User: The target is human C2 domain-containing protein 3 (C2CD3).

Target sequence: SSGLLDVGLRYRRSPRTAEGVLAARTVSISVQIIRACGLQAAAKALAEREPALQFSATVGVNASVTTHLSFLPQGEQRRTHPVACSFCPEFSHHVEFTCNLVTQHCSGEACFLAELLEFAEVIFAVYHENTKSASDIISIESCKEYLLGVVKVPTKELLIKRSGITGWY

Starting antibody Fv: VH: QVQLVQPGAEVKKPGTSVKLSCKASGYTFTDYYMHWVRQAPGQGLEWIGQINPSGGYTKYNQKFQGRATLTVDKSTSTAYMELSSLRSEDTAVYYCARVPYQYRLFGAFDIWGQGTLLTVSS VL: DIVMTQSPDSLAMSLGERVTLNCKASQSVSSQVSWYQQKPGQSPKLLIYGASNRATGVPDRFSGSGSATDFTLTISSVQAEDVADYHCQQFNNWPYTFGQGTKLEIK

Co-folded model of the target and the binder:
């Protein structure tokens, strides 16, 4: 089977400002990317899929993770630094997304939040970064990052679990 | 091998609805966003909306809010766009296009269908 | 809505000439711009993403640059097969918006 990713999700409403209205319309989504494990199979599959990569699947991967919220524009994503030579990297990475509840397709504020979280996902993509050193600049024509796997965590549980969601995925 | 297949044409009368299909093949359907874009004859491109096939989240251009509905059938890897209360100005080629989750390609429509020409006339 | 304004609306070039197409956003879109080529009767094809990154299979004569509000697509040596409409598109804000297009012809 593919590897696992240990993540945590929470949300909270922003505090009210002096005007109050803007704070009530803003939500923060906190995402923790703690670690991954079991990347051996993904590394082997990558080595078979990309033989020209000259990559040793027995040493580990140079893993990095991107995070994207499905309800934000696709330009809104974040990326960890790579963790070298591991099948069980520790990222200990924290990122926060600030979201405006006012939406173009919904007229009610309560409608926006419930509809948003019920169908949305946090999407994690795990990559091997093919560099001989940290300074190797990835060429546009030659892909320097290779997808190892995708983890999708539905946000609907955040409607119920006030302390958030944490676990392996 | 990656492709999005759409029917070539549809003809409808004003006031009716149409449901356009987009059949995906050659890739994992739930690992890409699906977007819909239209182009009226001789005009530019206009974004209609997106759907995340994995969780079902949709986002619409406000101009189409209330008239457009995006859905997917994961079992057949098919995306659908339904447009209601058709008007003559809805005459256009309607494209489906995917956006990868991949970091460097994020936000880009990397594969487009060939488009369906919708003609709305009385 | 962010308005993407392309210039010129059309142009005719001789083979081998350098072409610069412009795209201006009505507000900052960071580097969140893609460029598409649309040949007559065909669907658009991705050329450039993230303002400056060439998509797979796109000839190296195509390049993109710019940030914030001003973006360019450059064709270093125009070929006959480059006859097309060229569209810029921002993906920084909802709704996603496209420029009106620039038509490139060979004279």
């Amino acid at each position: 089977s593919s590897g696992l990713l240990d993540v945590g999700l929470r949300y909270r409403r922003s505090p009210r400002t002096a005007e109050g209205v803007l704070a009530a319309r803003t939500v923060s989504i906190s995402v923790q990317i703690i670690r991954a494990c079991g990347l051996q199979a993904a590394a082997k599959a990558l080595a078979e899929r990309e033989p020209a990569l000259q990559f040793s699947a027995t040493v580990g991967v140079n893993a990095s993770v991107t995070t994207h919220l499905s309800f934000l524009p696709q330009g809104e994503q974040r990326r960890t630094h790579p963790v070298a030579c591991s099948f069980c990297p520790e990222f200990s990475h924290h990122v926060e997304f600030t979201c405006n509840l006012v939406t173009q397709h919904c007229s009610g504020e309560a409608c926006f939040l419930a509809e948003l979280l019920e169908f949305a996902e946090v999407i994690f993509a795990v990559y091997h970064e093919n560099t001989k050193s940290a300074s190797d600049i990835i060429s546009i024509e030659s892909c320097k990052e290779y997808l190892l796997g995708v983890v999708k965590v539905p946000t609907k549980e955040l409607l119920i679990k006030r302390s958030g969601i944490t676990g392996w995925y | 091998q990656v492709q999005l297949v759409q029917p070539g044409a549809e003809v409808k009368k004003p006031g009716t609805s149409v449901k356009l299909s987009c059949k995906a093949s050659g890739y994992t359907f739930t690992d890409y966003y699906m977007h819909w874009v239209r182009q009226a004859p001789g005009q530019g491109l206009e974004w209609i909306g997106q759907i995340n096939p994995s969780g079902g989240y949709t986002k619409y251009n406000q101009k189409f809010q209330g008239r457009a509905t995006l859905t997917v059938d994961k079992s057949t890897s098919t995306a659908y766009m339904e447009l209601s209360s058709l008007r003559s100005e809805d005459t256009a080629v309607y494209y489906c296009a995917r956006v990868p989750y991949q970091y460097r390609l994020f936000g880009a429509f990397d594969i487009w269908g060939q488009g369906t020409l919708l003609t709305v006339s009385s | 809505d962010i308005v993407m304004t392309q210039s010129p609306d059309s142009l005719a070039m001789s083979l081998g000439e350098r072409v610069t197409l412009n795209c201006k956003a009505s507000q900052s879109v960071s580097s969140q711009v893609s460029w598409y080529q649309q040949k007559p009767g065909q669907s658009p094809k991705l050329l450039i993403y993230g303002a400056s990154n060439r998509a797979t299979g796109v000839p190296d004569r195509f390049s993109g640059s710019g940030s914030a509000t001003d973006f360019t697509l450059t064709i270093s040596s125009v070929q006959a097969e480059d006859v097309a409409d060229y569209h810029c598109q921002q993906f920084n804000n909802w709704p996603y918006t496209f420029g009106q297009g620039t038509k490139l012809e060979i004279k």

Expert: The structures and binding changes discussed here are computational predictions, not experimental observations.

User: I number each chain sequentially, with H: for heavy, L: for light and no prefix for the target. What is your verdict on H:G56V: a help, a hindrance, or neither for binding?

Expert: Neither, really, in the prediction. H:G56 in CDR-H2 only grazes F119, and valine supplies a hydrophobic side chain that rests against it. New hydrogen bonds form to E145 and G75, but the H:D31 salt bridge to K152 and the H:S54 hydrogen bond to E121 disappear. The gains and losses may cancel, and the starting design remains the parent.

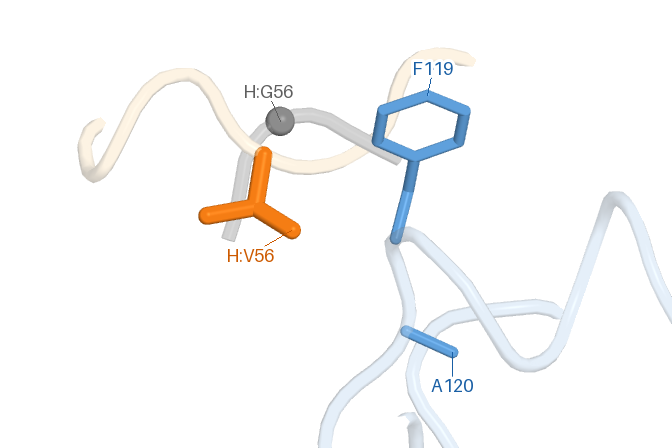
H:G56V near target F119 and A120, with the old side chain in gray, the new one in orange and target residues in blue. Only one of the repeated predictions is pictured each time, with dashes for its possible hydrogen bonds; the text goes by what most predictions agree on, which may be fewer bonds.

User: Predict the direction in which H:S54H shifts affinity.

Expert: Downward; predicted affinity drops sharply. H:S54 in CDR-H2 hydrogen-bonds to E121 and sits against K152. With histidine, the antibody has no reliable placement on the target, so there are no new contacts to interpret. A small hydroxyl probably fits beside these charged residues where an imidazole ring cannot. The parent keeps serine.

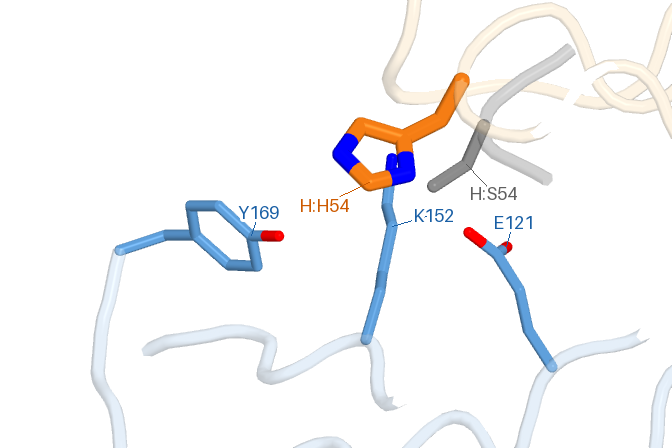
H:S54H with target E121, K152 and Y169.

User: Does the L:Q32Y variant weaken or strengthen the association with the target?

Expert: It is predicted to strengthen it. L:Q32 in CDR-L1 lies against G75. Tyrosine keeps that contact and adds a hydrogen bond to the G75 backbone, although L:Y96 loses its contact with P73 and a hydrogen bond to Q74. Glycine leaves the target's main chain exposed, which plausibly suits a flat ring with a polar tip. This variant becomes the parent.

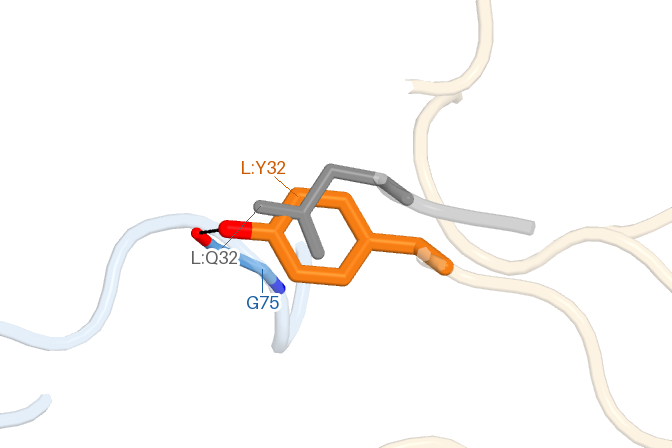
L:Q32Y beside target G75.

User: Up, down, or flat: how does H:Q102L affect binding?

Expert: Down, and far down, as modelled. H:Q102 in CDR-H3 leans on Y127. Leucine might seem a natural partner for that ring, but the variant yields no trustworthy bound arrangement. Its branched, nonpolar side chain may be hard to accommodate at this point in the loop. The replacement is dropped.

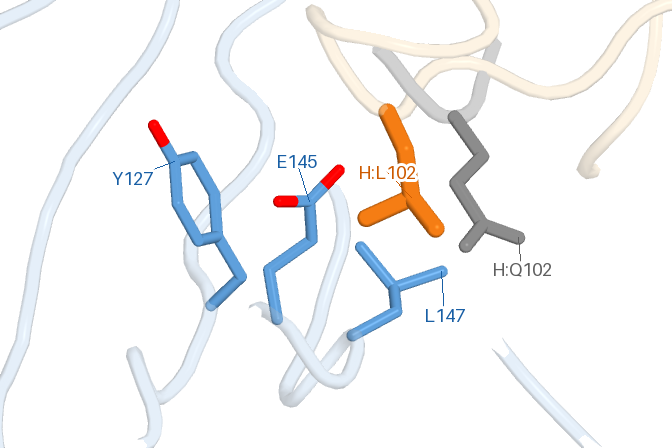
H:Q102L with target Y127, E145 and L147.

User: Is H:Q50R a help, a hindrance, or neither?

Expert: A major hindrance to predicted binding. In the parent, H:Q50 in CDR-H2 just brushes S70 and Q74. With arginine the complex is too uncertain to read contacts from. A long, positively charged side chain may lack both room and a compensating partner here, so light contact need not mean spare space. The parent is unchanged.

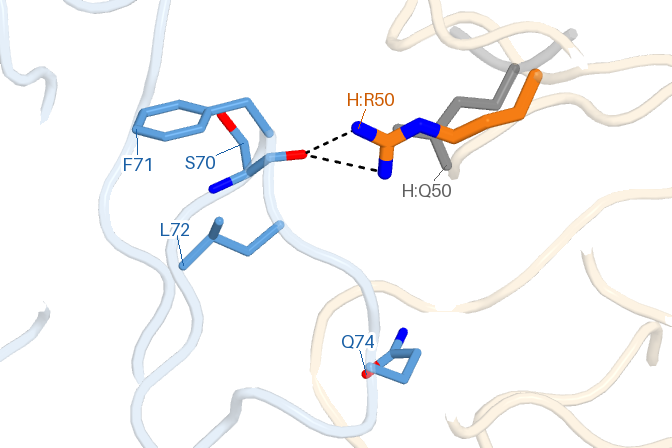
H:Q50R with target S70, F71, L72 and Q74.

User: Which way does H:Y101H shift affinity?

Expert: Downward; computed affinity falls steeply. H:Y101 in CDR-H3 lies across I123, V150 and K152, whereas the histidine variant settles into no dependable pose. Those two aliphatic residues and the lysine's carbon chain offer a largely nonpolar surface, which a smaller, more polar ring probably covers poorly. Tyrosine stays.

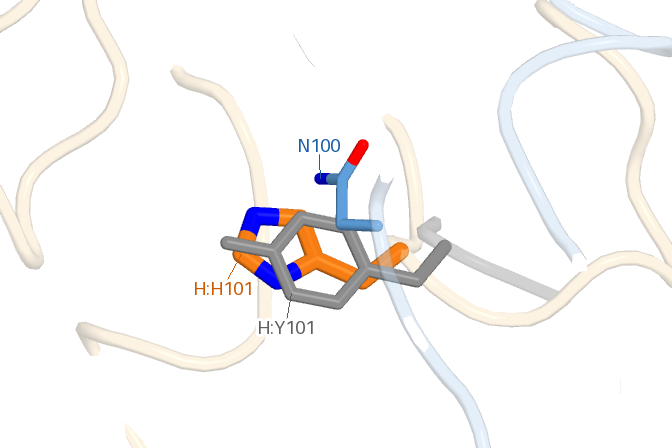
H:Y101H, with the parent superimposed on the variant's pose and target N100 drawn.

User: Does H:Y101W weaken or strengthen the association?

Expert: It weakens it greatly, according to the prediction. Tyrosine's packing against I123, V150 and K152 again gives way to an unresolved binding mode. Tryptophan has ample nonpolar surface, so the likely lesson is that this site also cares about shape, and the fused rings may be too broad. The parent retains H:Y101.

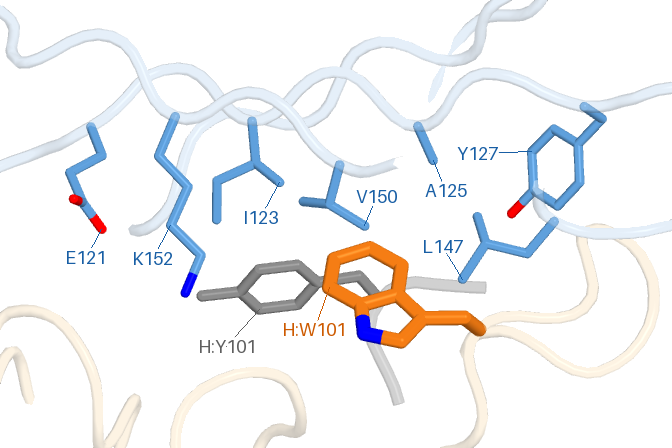
H:Y101W with target residues including I123, V150 and K152.

User: Is binding up, down, or flat with H:Q102G?

Expert: Up, by the prediction. The glutamine contact with Y127 goes, the antibody shifts on the target, and the glycine backbone hydrogen-bonds to T66. Its neighbours also make new main-chain hydrogen bonds, H:Y103 to Q77 and E145, and H:R104 to E145. In exchange, H:Y103 loses its backbone bond to Y127, and H:R104 loses its packing and salt bridge with E145.

Glycine takes little room and allows backbone angles that other residues resist. It probably lets CDR-H3 bring its main chain to the target in a way that glutamine and leucine do not. This variant, carrying L:Q32Y+H:Q102G, becomes the parent.

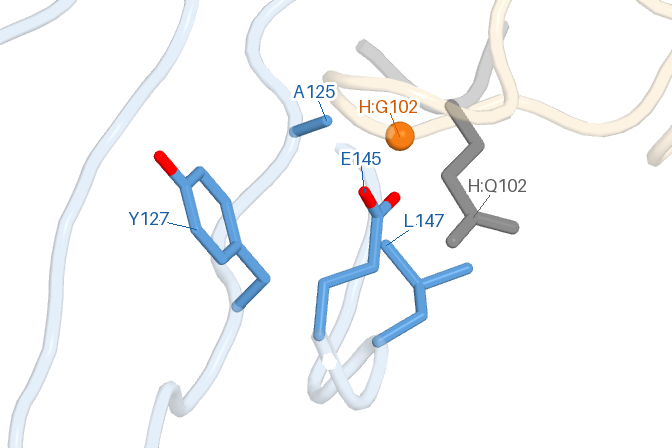
H:Q102G with target A125, Y127, E145 and L147.

User: Could you give me your verdict on L:F91S: help, hindrance, or neither?

Expert: A hindrance, as computed. L:F91 in CDR-L3 only skims Q74 and G75, while serine makes backbone-to-backbone hydrogen bonds with both. The heavy chain gains contacts with S70 and Q104, but H:Y101 leaves V150, and the backbone bonds from H:G102 to T66 and H:Y103 to E145 are lost. The aromatic ring may help hold CDR-H3 in position, a role that could outweigh the new bonds. Serine is not carried forward.

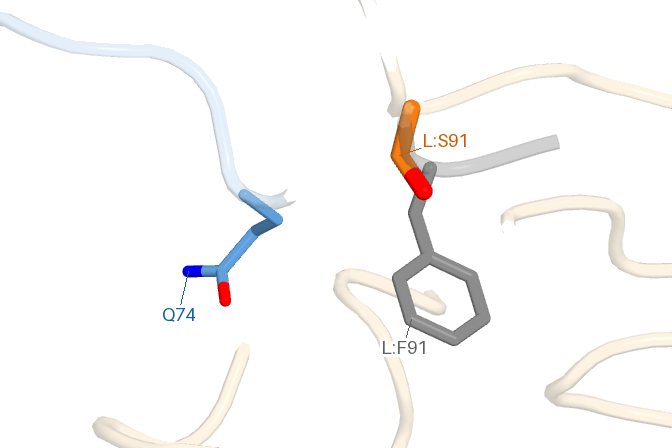
L:F91S beside target Q74.

User: In which direction do you expect H:Q50H to move affinity?

Expert: Neither direction; affinity is likely about unchanged. H:Q50 now has only a glancing contact with Q74, and histidine makes no consistent contact at all. Elsewhere, H:Q65 reaches S107 and G108 and L:R54 meets E141, without evident net benefit. Being shorter than arginine and mostly neutral may be why histidine is tolerated. The parent keeps glutamine.

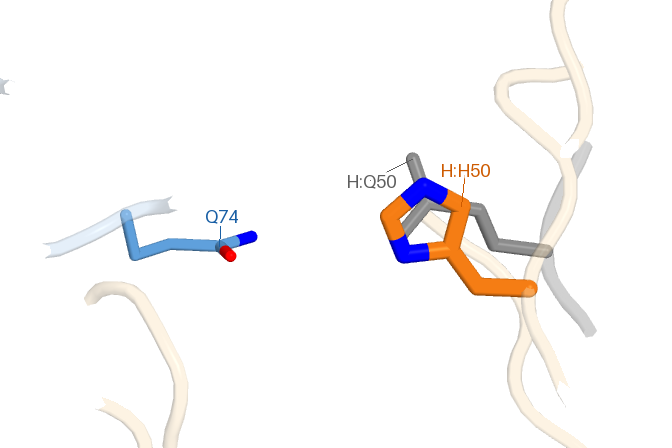
H:Q50H with target Q74.

User: Does the H:R104Y variant strengthen or weaken the association?

Expert: It is predicted to do neither. In the parent, H:R104 in CDR-H3 forms a salt bridge with E129 and bonds to E145 through its own backbone. Tyrosine keeps the backbone bond and trades the salt bridge for a hydrogen bond to R79. H:Y103 gains packing against Q77, while H:G102 loses its bond to T66. With both acidic and basic target residues in reach, one polar contact can apparently stand in for another. The parent stays as it is.

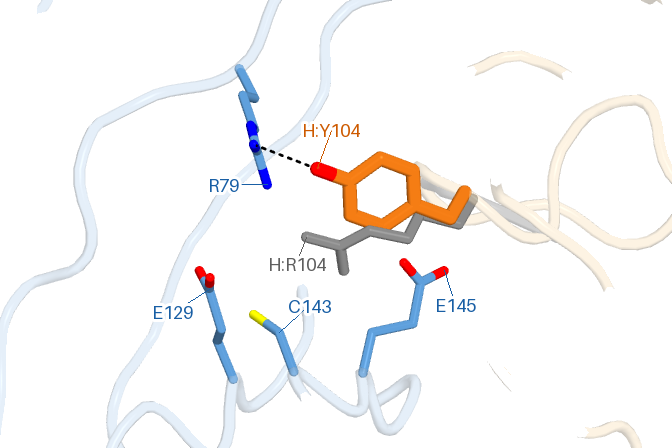
H:R104Y with target R79, E129, C143 and E145.

User: Up, down, or flat for L:F91Y?

Expert: Up, in modelled binding. Like phenylalanine, tyrosine makes only faint contact with Q74 and G75, so the contacts do not explain the gain. Together with the serine result, it suggests that an aromatic ring matters here, perhaps as support for the surrounding loops, though the hydroxyl's role is unclear. L:F91Y joins the parent.

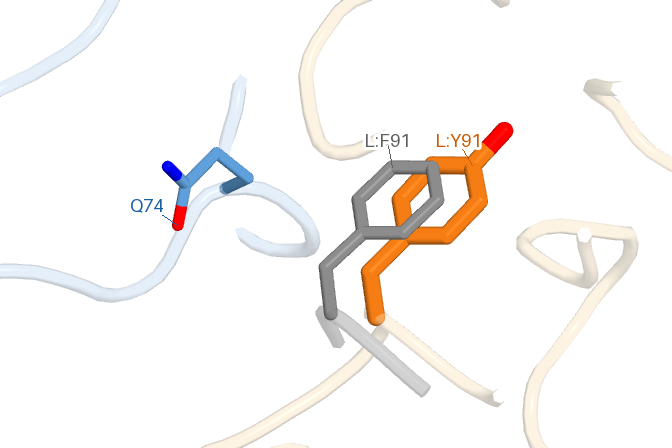
L:F91Y beside target Q74.

User: Would you call H:Y101F a help, a hindrance, or neither?

Expert: A predicted hindrance, though milder than histidine or tryptophan in their earlier parent. Phenylalanine covers I123, V150 and K152, as tyrosine does. Elsewhere, H:N52 gains a hydrogen bond to K152 and H:Y103 gains contacts with Q74 and Q77, but H:Y33 loses its bond to H68, and framework residues H:Y60 and H:Q65 let go of C106. The six-membered ring seems to supply the fit, while the hydroxyl may influence how the whole antibody sits. Tyrosine is retained.

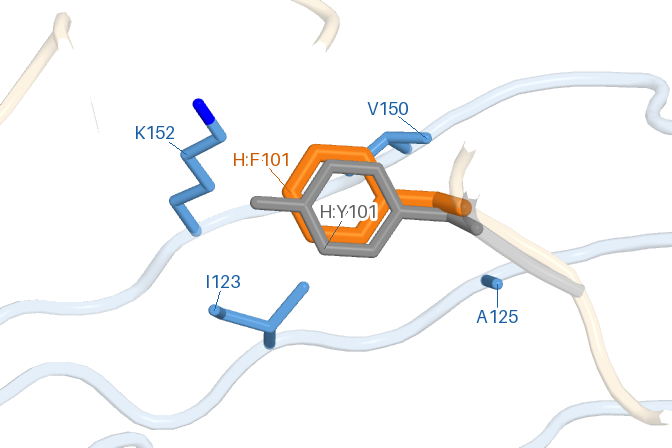
H:Y101F with target I123, A125, V150 and K152.

User: Predict which way H:F106Q shifts affinity.

Expert: Neither way; expected affinity is about the same. H:F106 in CDR-H3 rests against H68 and Q74. Glutamine gives up H68 but stays against Q74, hydrogen-bonding to it through both side chain and backbone. The loop also gains bonds to Q74, Q77 and E141, while the H:T30 bond to K152 and the framework contacts with C106 disappear. The added polar contacts seem to offset the losses, and the parent keeps phenylalanine.

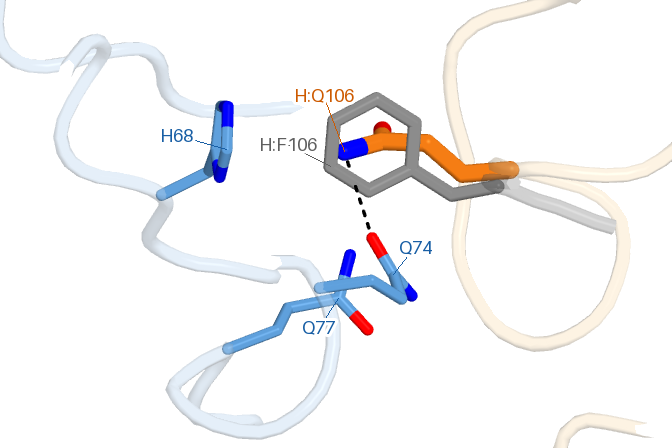
H:F106Q with target H68, Q74 and Q77.

User: Which design comes out best overall?

Expert: The one carrying L:Q32Y+H:Q102G+L:F91Y. Its predicted binding is far better than that of the starting design, and its interface is modelled with confidence.

Its sequence: VH: QVQLVQPGAEVKKPGTSVKLSCKASGYTFTDYYMHWVRQAPGQGLEWIGQINPSGGYTKYNQKFQGRATLTVDKSTSTAYMELSSLRSEDTAVYYCARVPYGYRLFGAFDIWGQGTLLTVSS VL: DIVMTQSPDSLAMSLGERVTLNCKASQSVSSYVSWYQQKPGQSPKLLIYGASNRATGVPDRFSGSGSATDFTLTISSVQAEDVADYHCQQYNNWPYTFGQGTKLEIK

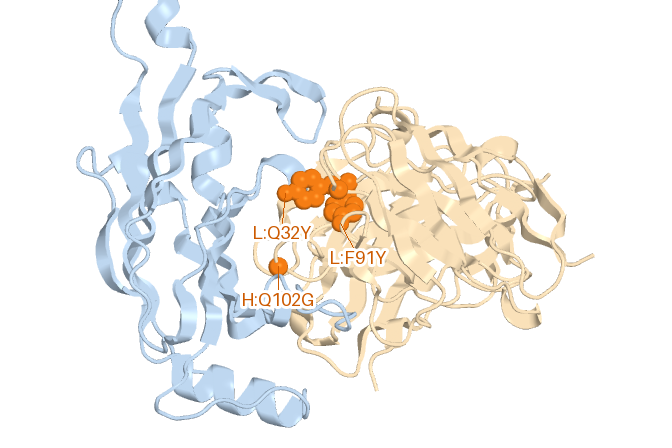
The whole final complex, with the target in pale blue, the binder in pale orange and side chains that differ from the start as orange spheres.

User: What does this target want from a binder?

Expert: The predictions favor a CDR-H3 that combines aromatic packing with main-chain hydrogen bonds. Tyrosine at H:101, over I123, V150 and K152, outperforms every alternative tried. Glycine is preferred at H:102, where the backbone meets T66. H:Y103 lies against T66, R79 and Y127, and the main chain from H:103 to H:105 engages E145.

Around the target stretch from F71 to G75, they favor light-chain aromatics. Tyrosine is preferred at L:32, against G75, and at L:91, despite little direct contact. L:W94 and L:Y96 also cover this stretch, though no variant tests them. In CDR-H2, a small polar side chain suits H:54, where serine bonds to E121 and K152.

There is some latitude, since valine at H:56, histidine at H:50, tyrosine at H:104 and glutamine at H:106 each leave predicted binding about level. The predictions argue against a bulky ring at H:54, arginine at H:50, leucine at H:102, giving up tyrosine at H:101, and shrinking L:91 to serine, even though that adds local hydrogen bonds.